The target is a cupin domain-containing protein from Catenibacterium: MNYTLEDIKKQSPYPIGELNTAYAKYFVGNSYLYSINNQEVNISNVTFEPGCRNNWHIHHGAGQILLCTAGRGYYQEWGKPAQELNVGDTVYIAPEIKHWHGAAPESYFVHIAESVPNENASNEWLEAVDEEEYLKLK

The starting antibody Fv, numbered sequentially along each chain: VH: EVQLVQSGAEVKKPGSSVKVSCKASGGTFSDSRISWVRQAPGQGLEWMGGINPIIDYTNYAQKFQGRVTITADESTSTAYMELSSLRSEDTAVYYCARYDLRRLIIDSWGQGTLVTVSS VL: NFMLTQPHSVSESPGKTVTISCTRSSGSSGFSFVYWYQQRPGSAPTTVIYRGNKRPSGVPDRFSGSIDSSSNSASLTISGLKTEDEADYYCQSDGYEPGEMVFGGGTKLTVL

Predicted starting complex, target first:
């Protein structure tokens, strides 16, 4: 099922926020960020336009939790099949795992991202997801 | 430390099949892939395919699609590579290698299994 | 898939430095991890560099790796060459399918 902008506005209780320019070079397509909370735990609302996905990457020092609240997307770890993400799904992204996530090719996708701040944490950004392989996911 | 021990050398006739085993000891298959890589005499390394044994997720190189079957038995920590319709060009040393999906490194190679295909 | 091209052979004297190149035939956005394996005659390969520039435990610090994304290339540099470094060296990178490995053709290092 493919979800439009109007669909995800009804499904998600949080604002879309601002265009993600800070990390844009590590994404194909447009994503948007709205900061929900910065104290003790970082919580953001993240919206992906259809076809938008980040590059393969690794979180060092701290993991990330995704709470899927609108639309349809995918999460994939290197060496494993892609997992479709739907409203109500939760993904724990462990530290040191090569992975990506984003919207389905023709659907918007929205998730809450949660992480615990760690001054020794970092992100290691890698190659773009192969477009032909991505488009097979539908 | 994970050690990979492969089955012994084999001599095969063209048209037959070979099944090479790769047993892991000193560790588990969790968070890993077992890759199969072959090397013909005097040639380089060639990836054949691999398996994530826990989720039974398998990929094959296009060149071997339809002739290679890679399986695993988690209970015995053993992976298998079966190559069918053997030709003389399949004469090679066949290696298994363990890719640690968390550390993103091949941390162990099997000792290699020589398969000789001759008439 | 893309191809990884290495020189067929390189040679250098003990105590000197050698660099082995690994060039990707086509580029996408971002160059994935590059791995380097050493294979001595009659032996299985061993990892000397992983994730572009990291050394496994037990690999001497005279082995180093680098990636140049602008030229779609990676390099293995061995300084202070020793006769025991004489081996075949293979680069390898992640292929298009998750879990896929793409190997370079290999480089024979001769230490004269």
């Amino acid at each position: 099922m493919n979800y439009t902008l109007e669909d995800i506005k009804k499904q998600s209780p949080y604002p879309i926020g601002e265009l993600n320019t800070a990390y844009a070079k590590y994404f194909v397509g447009n994503s948007y960020l709205y900061s929900i909370n910065n104290q003790e735990v970082n919580i953001s609302n993240v919206t992906f336009e259809p076809g938008c996905r980040n590059n393969w990457h690794i979180h060092h020092g701290a993991g990330q939790i995704l709470l899927c609240t609108a639309g349809r997307g995918y999460y994939q770890e290197w060496g494993k099949p892609a997992q479709e993400l739907n409203v109500g799904d939760t993904v724990y992204i462990a530290p040191e795992i090569k992975h990506w996530h984003g919207a389905a090719p023709e659907s918007y996708f929205v998730h809450i991202a949660e992480s615990v701040p760690n001054e020794n944490a970092s992100n290691e950004w890698l190659e773009a997801v192969d477009e032909e392989e991505y488009l097979k996911l539908k | 430390e994970v050690q990979l021990v492969q089955s012994g050398a084999e001599v095969k006739k063209p048209g037959s099949s070979v099944k090479v085993s790769c047993k892991a000891s000193g560790g588990t298959f969790s968070d890993s892939r077992i890759s199969w890589v072959r090397q013909a005499p005097g040639q380089g390394l060639e990836w054949m395919g691999g398996i994530n044994p826990i989720i039974d997720y398998t990929n094959y190189a296009q060149k071997f699609q339809g002739r290679v079957t890679i399986t695993a038995d988690e209970s015995t920590s053993t992976a298998y590579m079966e190559l069918s319709s053997l030709r003389s060009e399949d004469t090679a040393v066949y290696y298994c290698a363990r890719y640690d999906l968390r550390r993103l490194i091949i941390d162990s190679w099997g000792q290699g299994t020589l398969v000789t295909v001759s008439s | 898939n893309f191809m990884l091209t290495q020189p067929h052979s390189v040679s250098e004297s003990p105590g000197k430095t050698v660099t082995i190149s690994c060039t990707r035939s086509s580029g996408s956005s971002g160059f994935s991890f590059v791995y380097w394996y050493q294979q001595r005659p009659g032996s299985a390969p061993t990892t000397v560099i992983y994730r572009g520039n990291k050394r496994p435990s037990g690999v001497p610090d005279r082995f180093s790796g680098s990636i140049d994304s602008s030229s779609n290339s990676a390099s293995l540099t061995i300084s202070g060459l020793k006769t025991e470094d004489e081996a075949d060296y293979y680069c390898q990178s992640d292929g298009y399918e998750p879990g896929e490995m793409v190997f370079g053709g290999g480089t024979k290092l001769t230490v004269l």

All structures and binding outcomes here are computed predictions, and none is measured.

Problem: Trial 1 changes heavy-chain Asn52 to Tyr, light-chain Gly30 to Lys and light-chain Phe33 to Ser. Asn52 grazes target Gly79 and Lys80, Gly30 grazes target Glu127, and Phe33 rests against target Ile58, Glu124 and Leu126. How does the variant compare with the starting design, the first reference?

Solution: Computed binding goes down sharply, and the reference stays. No reliable pose emerges. Losing hydrophobic contact at light-chain position 33 may contribute, but the three edits cannot be separated.

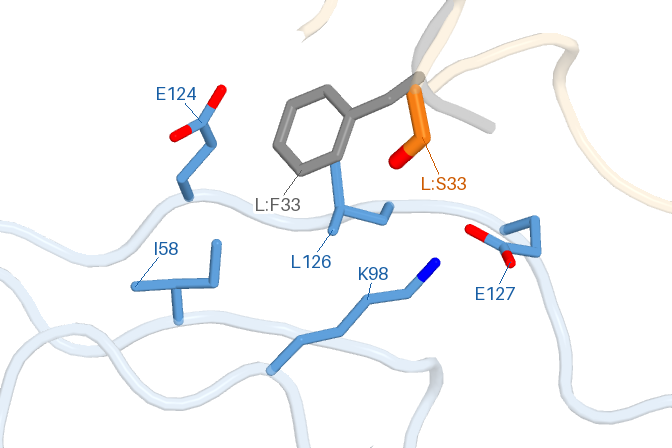
Light-chain Phe33 (gray) to Ser (orange), overlaid on the reference pose, with target Ile58, Glu124 and Leu126 (blue). The close-ups each come from a single predicted structure, whose polar contacts are dashed; the discussion ignores those that don't recur across predictions.

Problem: Trial 2 changes heavy-chain Tyr57 to Glu in CDR-H2, where the tyrosine lies against target Gly79, Lys80 and Pro81. What happens?

Solution: The edit is predicted to destabilize the complex greatly and is dropped. The variant cannot be placed reliably, but glutamate probably lacks the broad surface with which the ring covers this loop.

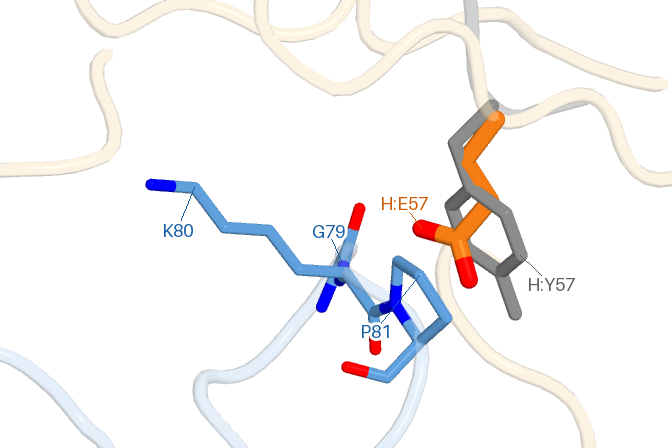
Heavy-chain Tyr57 to Glu, overlaid on the reference pose, with target Gly79, Lys80 and Pro81.

Problem: Trial 3 changes heavy-chain Ile55 to Glu, also in CDR-H2. The isoleucine leans on target Lys80. How does an acid fare here?

Solution: Computed binding goes up, making this the reference. Glu55 keeps the contact and adds a salt bridge to target Lys80, the likely source of the gain. Nearby, heavy-chain Asn52 replaces heavy-chain Arg33 in hydrogen bonding to the target Gly79 backbone, and heavy-chain Tyr99 replaces heavy-chain Leu101 against target Trp78.

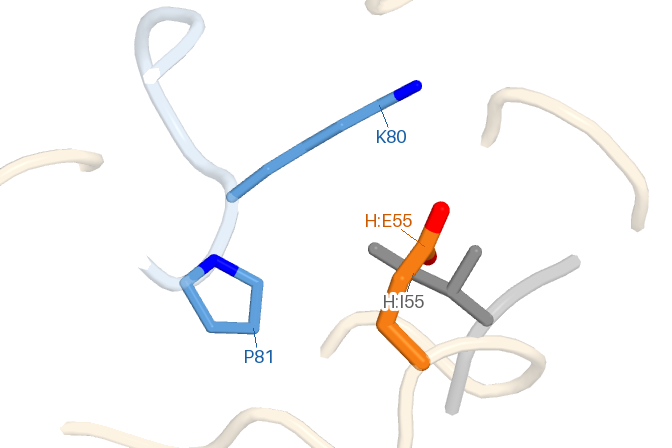
Heavy-chain Ile55 to Glu, with target Lys80 and Pro81.

Problem: Trial 4 changes heavy-chain Leu104 to Asp in CDR-H3. The leucine only brushes target Ile58, Glu96 and Lys98. What follows?

Solution: Computed binding goes far down, so Leu104 stays. The pose is uncertain. Aspartate may be costly to strip of water beside target Ile58, and target Glu96 may repel it.

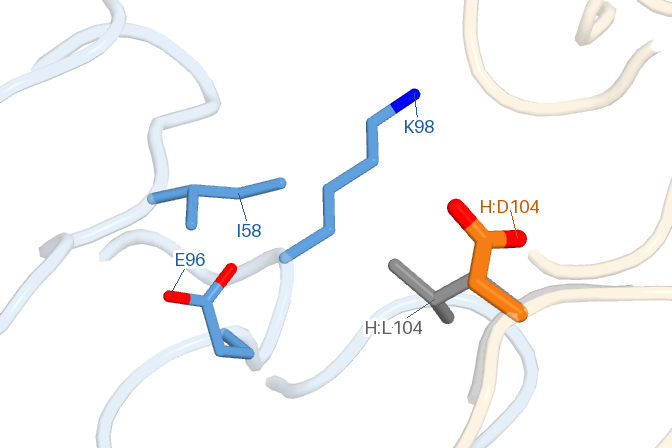
Heavy-chain Leu104 to Asp, overlaid on the reference pose, with target Ile58, Glu96 and Lys98.

Problem: Trial 5 combines heavy-chain Glu55 to Phe with light-chain Pro98 to Leu and Gly99 to Ile in CDR-L3. Glu55 pairs with target Lys80, Pro98 sits against target Trp56, Gln76 and Trp78, and Gly99 skims target Trp78 and Gly79. What is the net effect?

Solution: The set is predicted to destabilize the complex strongly and is discarded. There is no dependable pose. A lost charge pair or a crowded CDR-L3 is plausible, but no single edit can be blamed.

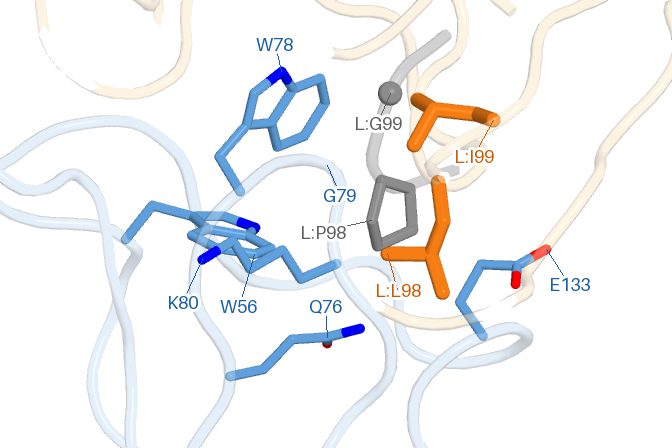
Light-chain Pro98 to Leu and Gly99 to Ile, overlaid on the reference pose, with target Trp56, Gln76, Trp78 and Gly79.

Problem: Trial 6 changes light-chain Phe31 to Arg in CDR-L1. The ring makes only glancing contact with target Leu126 and Glu127. Which way does the prediction move?

Solution: The edit is predicted to stabilize the complex and enters the reference. Arg31 forms a salt bridge with target Glu124 and a backbone-to-backbone hydrogen bond with target Glu127, while light-chain Ser32 loses its packing against that residue. A long polar side chain probably suits this acidic strand better than a phenyl ring.

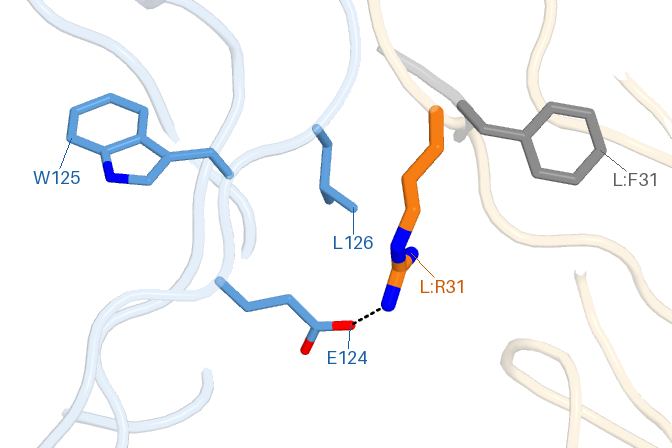
Light-chain Phe31 to Arg, with target Glu124, Trp125 and Leu126.

Problem: Trial 7 changes light-chain Glu97 to Arg in CDR-L3. The glutamate touches the like-charged Glu133 on a target helix. What does reversing the charge do?

Solution: Computed binding goes down, and the reference stands. Arg97 still touches target Glu133 but forms no salt bridge. The contacts do not explain the decline.

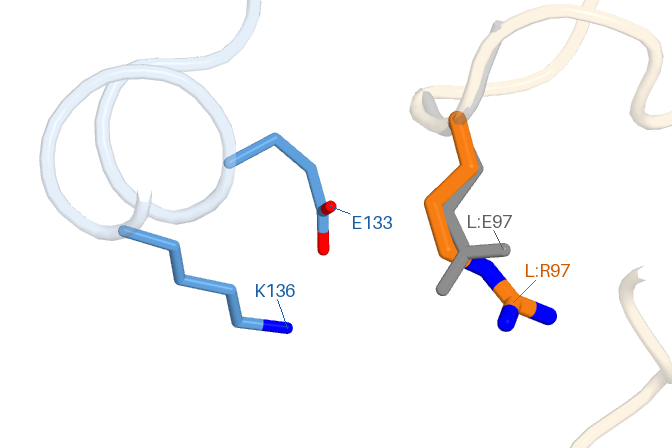
Light-chain Glu97 to Arg, with target Glu133 and Lys136.

Problem: Trial 8 changes light-chain Arg31 to Ser. The arginine pairs with target Glu124 and shares a backbone hydrogen bond with target Glu127. How does serine compare?

Solution: It is predicted to destabilize the complex, so Arg31 remains. Ser31 keeps the backbone bond and nestles against target Glu127, but the salt bridge is gone. Serine may be too small to engage the acidic strand as well.

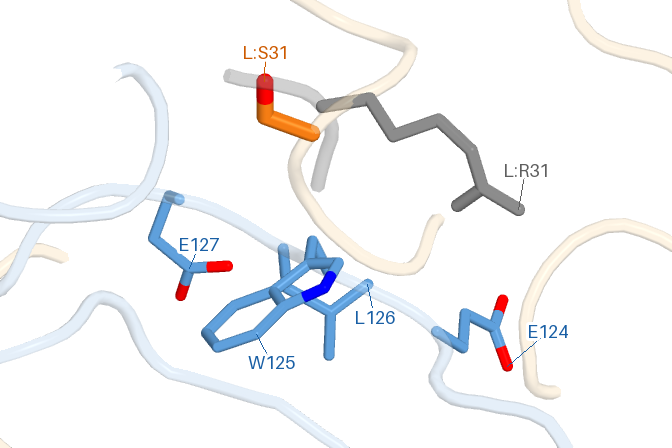
Light-chain Arg31 to Ser, with target Glu124 through Glu127.

Problem: Trial 9 changes light-chain Gly99 to Arg. The glycine just reaches target Trp78 and Gly79. What comes of adding a side chain?

Solution: Computed binding goes down steeply, and glycine is kept. With no trustworthy pose, one can only infer that the loop needs glycine's small size or backbone freedom.

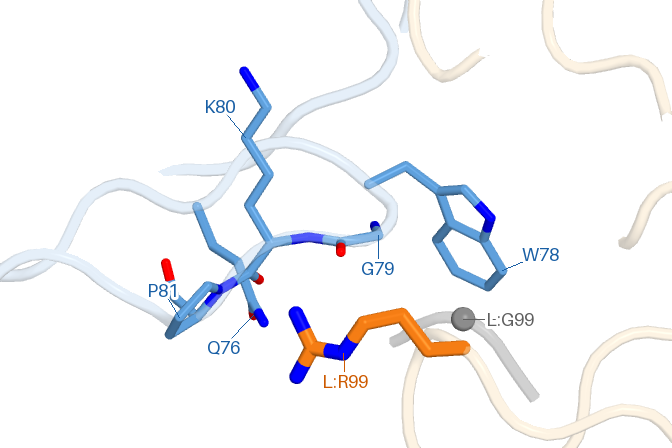
Light-chain Gly99 to Arg, with target Gln76, Trp78, Gly79 and Lys80.

Problem: Trial 10 changes light-chain Phe33 to Leu in CDR-L1, where the ring contacts target Ile58, Glu124 and Leu126. What is the result?

Solution: Computed binding goes up, and the variant becomes the reference. Leu33 packs against target Leu126 alone. It may fit more comfortably while staying hydrophobic, though the contacts do not account for the gain.

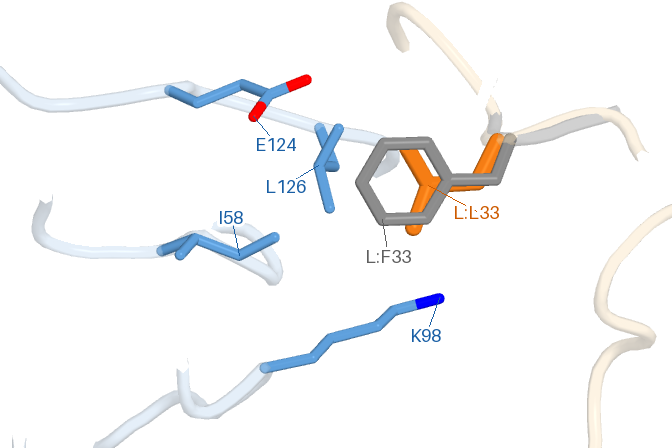
Light-chain Phe33 to Leu, with target Ile58, Glu124 and Leu126.

Problem: Trial 11 changes light-chain Arg51 to Phe in CDR-L2. The arginine forms salt bridges with target Glu96 and Glu124. How does a ring fare?

Solution: The edit is predicted to destabilize the complex and is set aside. Phe51 settles against target Ile58, which apparently does not repay the lost charge pairing.

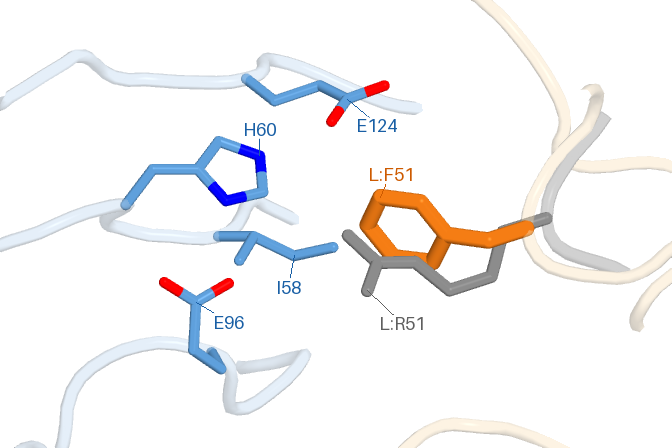
Light-chain Arg51 to Phe, with target Ile58, His60, Glu96 and Glu124.

Problem: Trial 12 combines heavy-chain Arg33 to Val in CDR-H1, heavy-chain Tyr99 to Phe in CDR-H3 and light-chain Glu97 to Arg. Arg33 now only grazes target Gly79, Tyr99 grazes target Trp78, and Glu97 lies against target Glu133. What do they do together?

Solution: Computed binding goes up, and all three edits enter the reference. Val33 and Phe99 keep the same faint contacts, and Arg97 touches target Glu133 without the like-charge pairing. Since Glu97 to Arg alone is unfavorable on an earlier reference, the source of the gain is unclear.

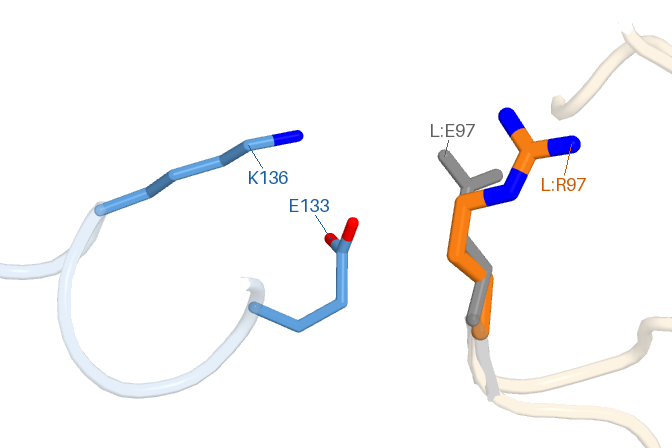
Light-chain Glu97 to Arg, with target Glu133 and Lys136.

Problem: Trial 13 changes light-chain Arg31 to His. The arginine still pairs with target Glu124. Where does histidine rank?

Solution: Computed binding holds about level, and Arg31 stays. His31 lacks the salt bridge but gains a backbone hydrogen bond with target Glu127. The bridge thus seems dispensable here, perhaps if the polar replacement is larger than serine.

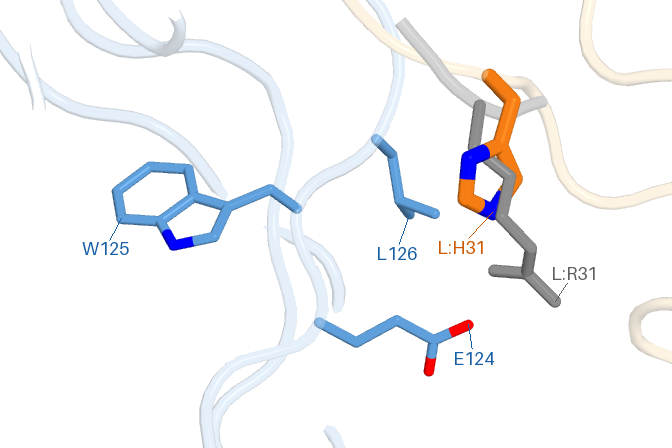
Light-chain Arg31 to His, with target Glu124, Trp125 and Leu126.

Problem: Trial 14 changes light-chain Pro98 to Gln. The proline rests on target Trp56, Gln76 and Trp78. What does a polar side chain do?

Solution: Predicted stability is essentially unchanged, and Pro98 is retained. Gln98 gives up target Trp56, keeps the other contacts and hydrogen bonds to the backbone of target Glu77 and Gly79. Light-chain Ser29 and Arg31 gain hydrogen bonds to target Asn55 and Trp125, respectively, while light-chain Arg97 leaves target Glu133 and nears the like-charged target Lys136. Gains and losses may cancel.

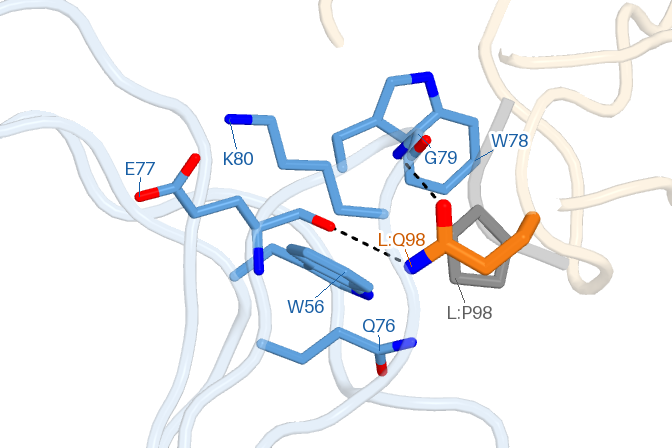
Light-chain Pro98 to Gln, with target Trp56 and Gln76 through Lys80.

Problem: Trial 15 changes light-chain Gly95 to Glu in CDR-L3. The glycine has only marginal contact with target Trp78. What happens?

Solution: The edit is predicted to destabilize the complex severely and is rejected. Glu95 still only brushes target Trp78, light-chain Pro98 loses its packing against target Gln76, and heavy-chain Val33 closes on target Gly79. These small shifts hardly explain the drop, which may reflect strain in the loop.

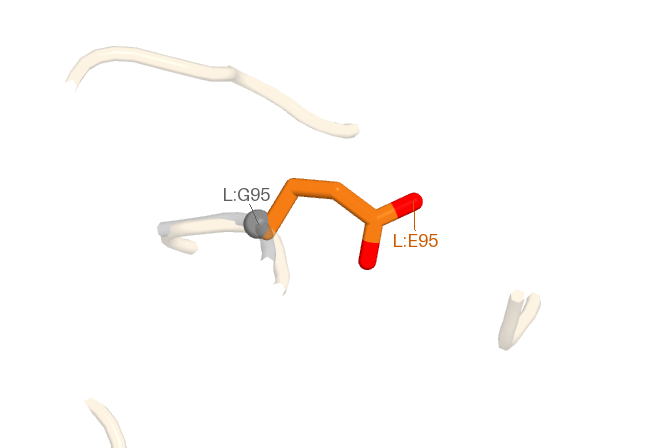
Light-chain Gly95 to Glu, with no target residue near enough to draw.

The best design of the series is that of trial 12: VH: EVQLVQSGAEVKKPGSSVKVSCKASGGTFSDSVISWVRQAPGQGLEWMGGINPIEDYTNYAQKFQGRVTITADESTSTAYMELSSLRSEDTAVYYCARFDLRRLIIDSWGQGTLVTVSS VL: NFMLTQPHSVSESPGKTVTISCTRSSGSSGRSLVYWYQQRPGSAPTTVIYRGNKRPSGVPDRFSGSIDSSSNSASLTISGLKTEDEADYYCQSDGYRPGEMVFGGGTKLTVL

It carries heavy-chain Val33, Glu55 and Phe99 and light-chain Arg31, Leu33 and Arg97. Its computed binding is far above that of the start, and its interface is modelled with confidence.

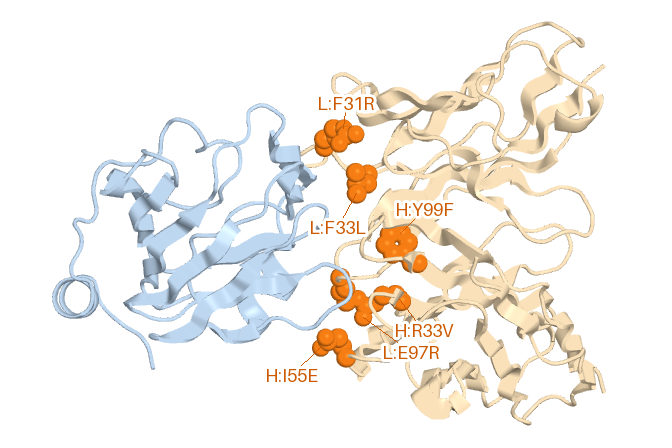
The final complex, with the target pale blue, the binder pale orange and side chains that differ from the start as orange spheres.

Along the target loop from Trp78 to Pro81, the predictions favor an aromatic ring at heavy-chain 57 and an acid at heavy-chain 55, although the final model shows Glu55 packing against target Lys80 and Pro81 without the salt bridge. Light-chain 98 covers target Gln76 and Trp78 about equally well as proline or glutamine.

Around the acidic target strand from Glu124 to Glu127, they favor arginine at light-chain 51 and arginine or histidine at light-chain 31. Leucines suit the hydrophobic spots, with light-chain 33 on target Leu126 and heavy-chain 104 on target Ile58. Light-chain Arg97 is supported only in combination with other edits.

The predictions disfavor acids at heavy-chain 57 and 104, phenylalanine at light-chain 51, serine at light-chain 31, and large charged replacements for light-chain Gly95 and Gly99, however little those glycines touch the target.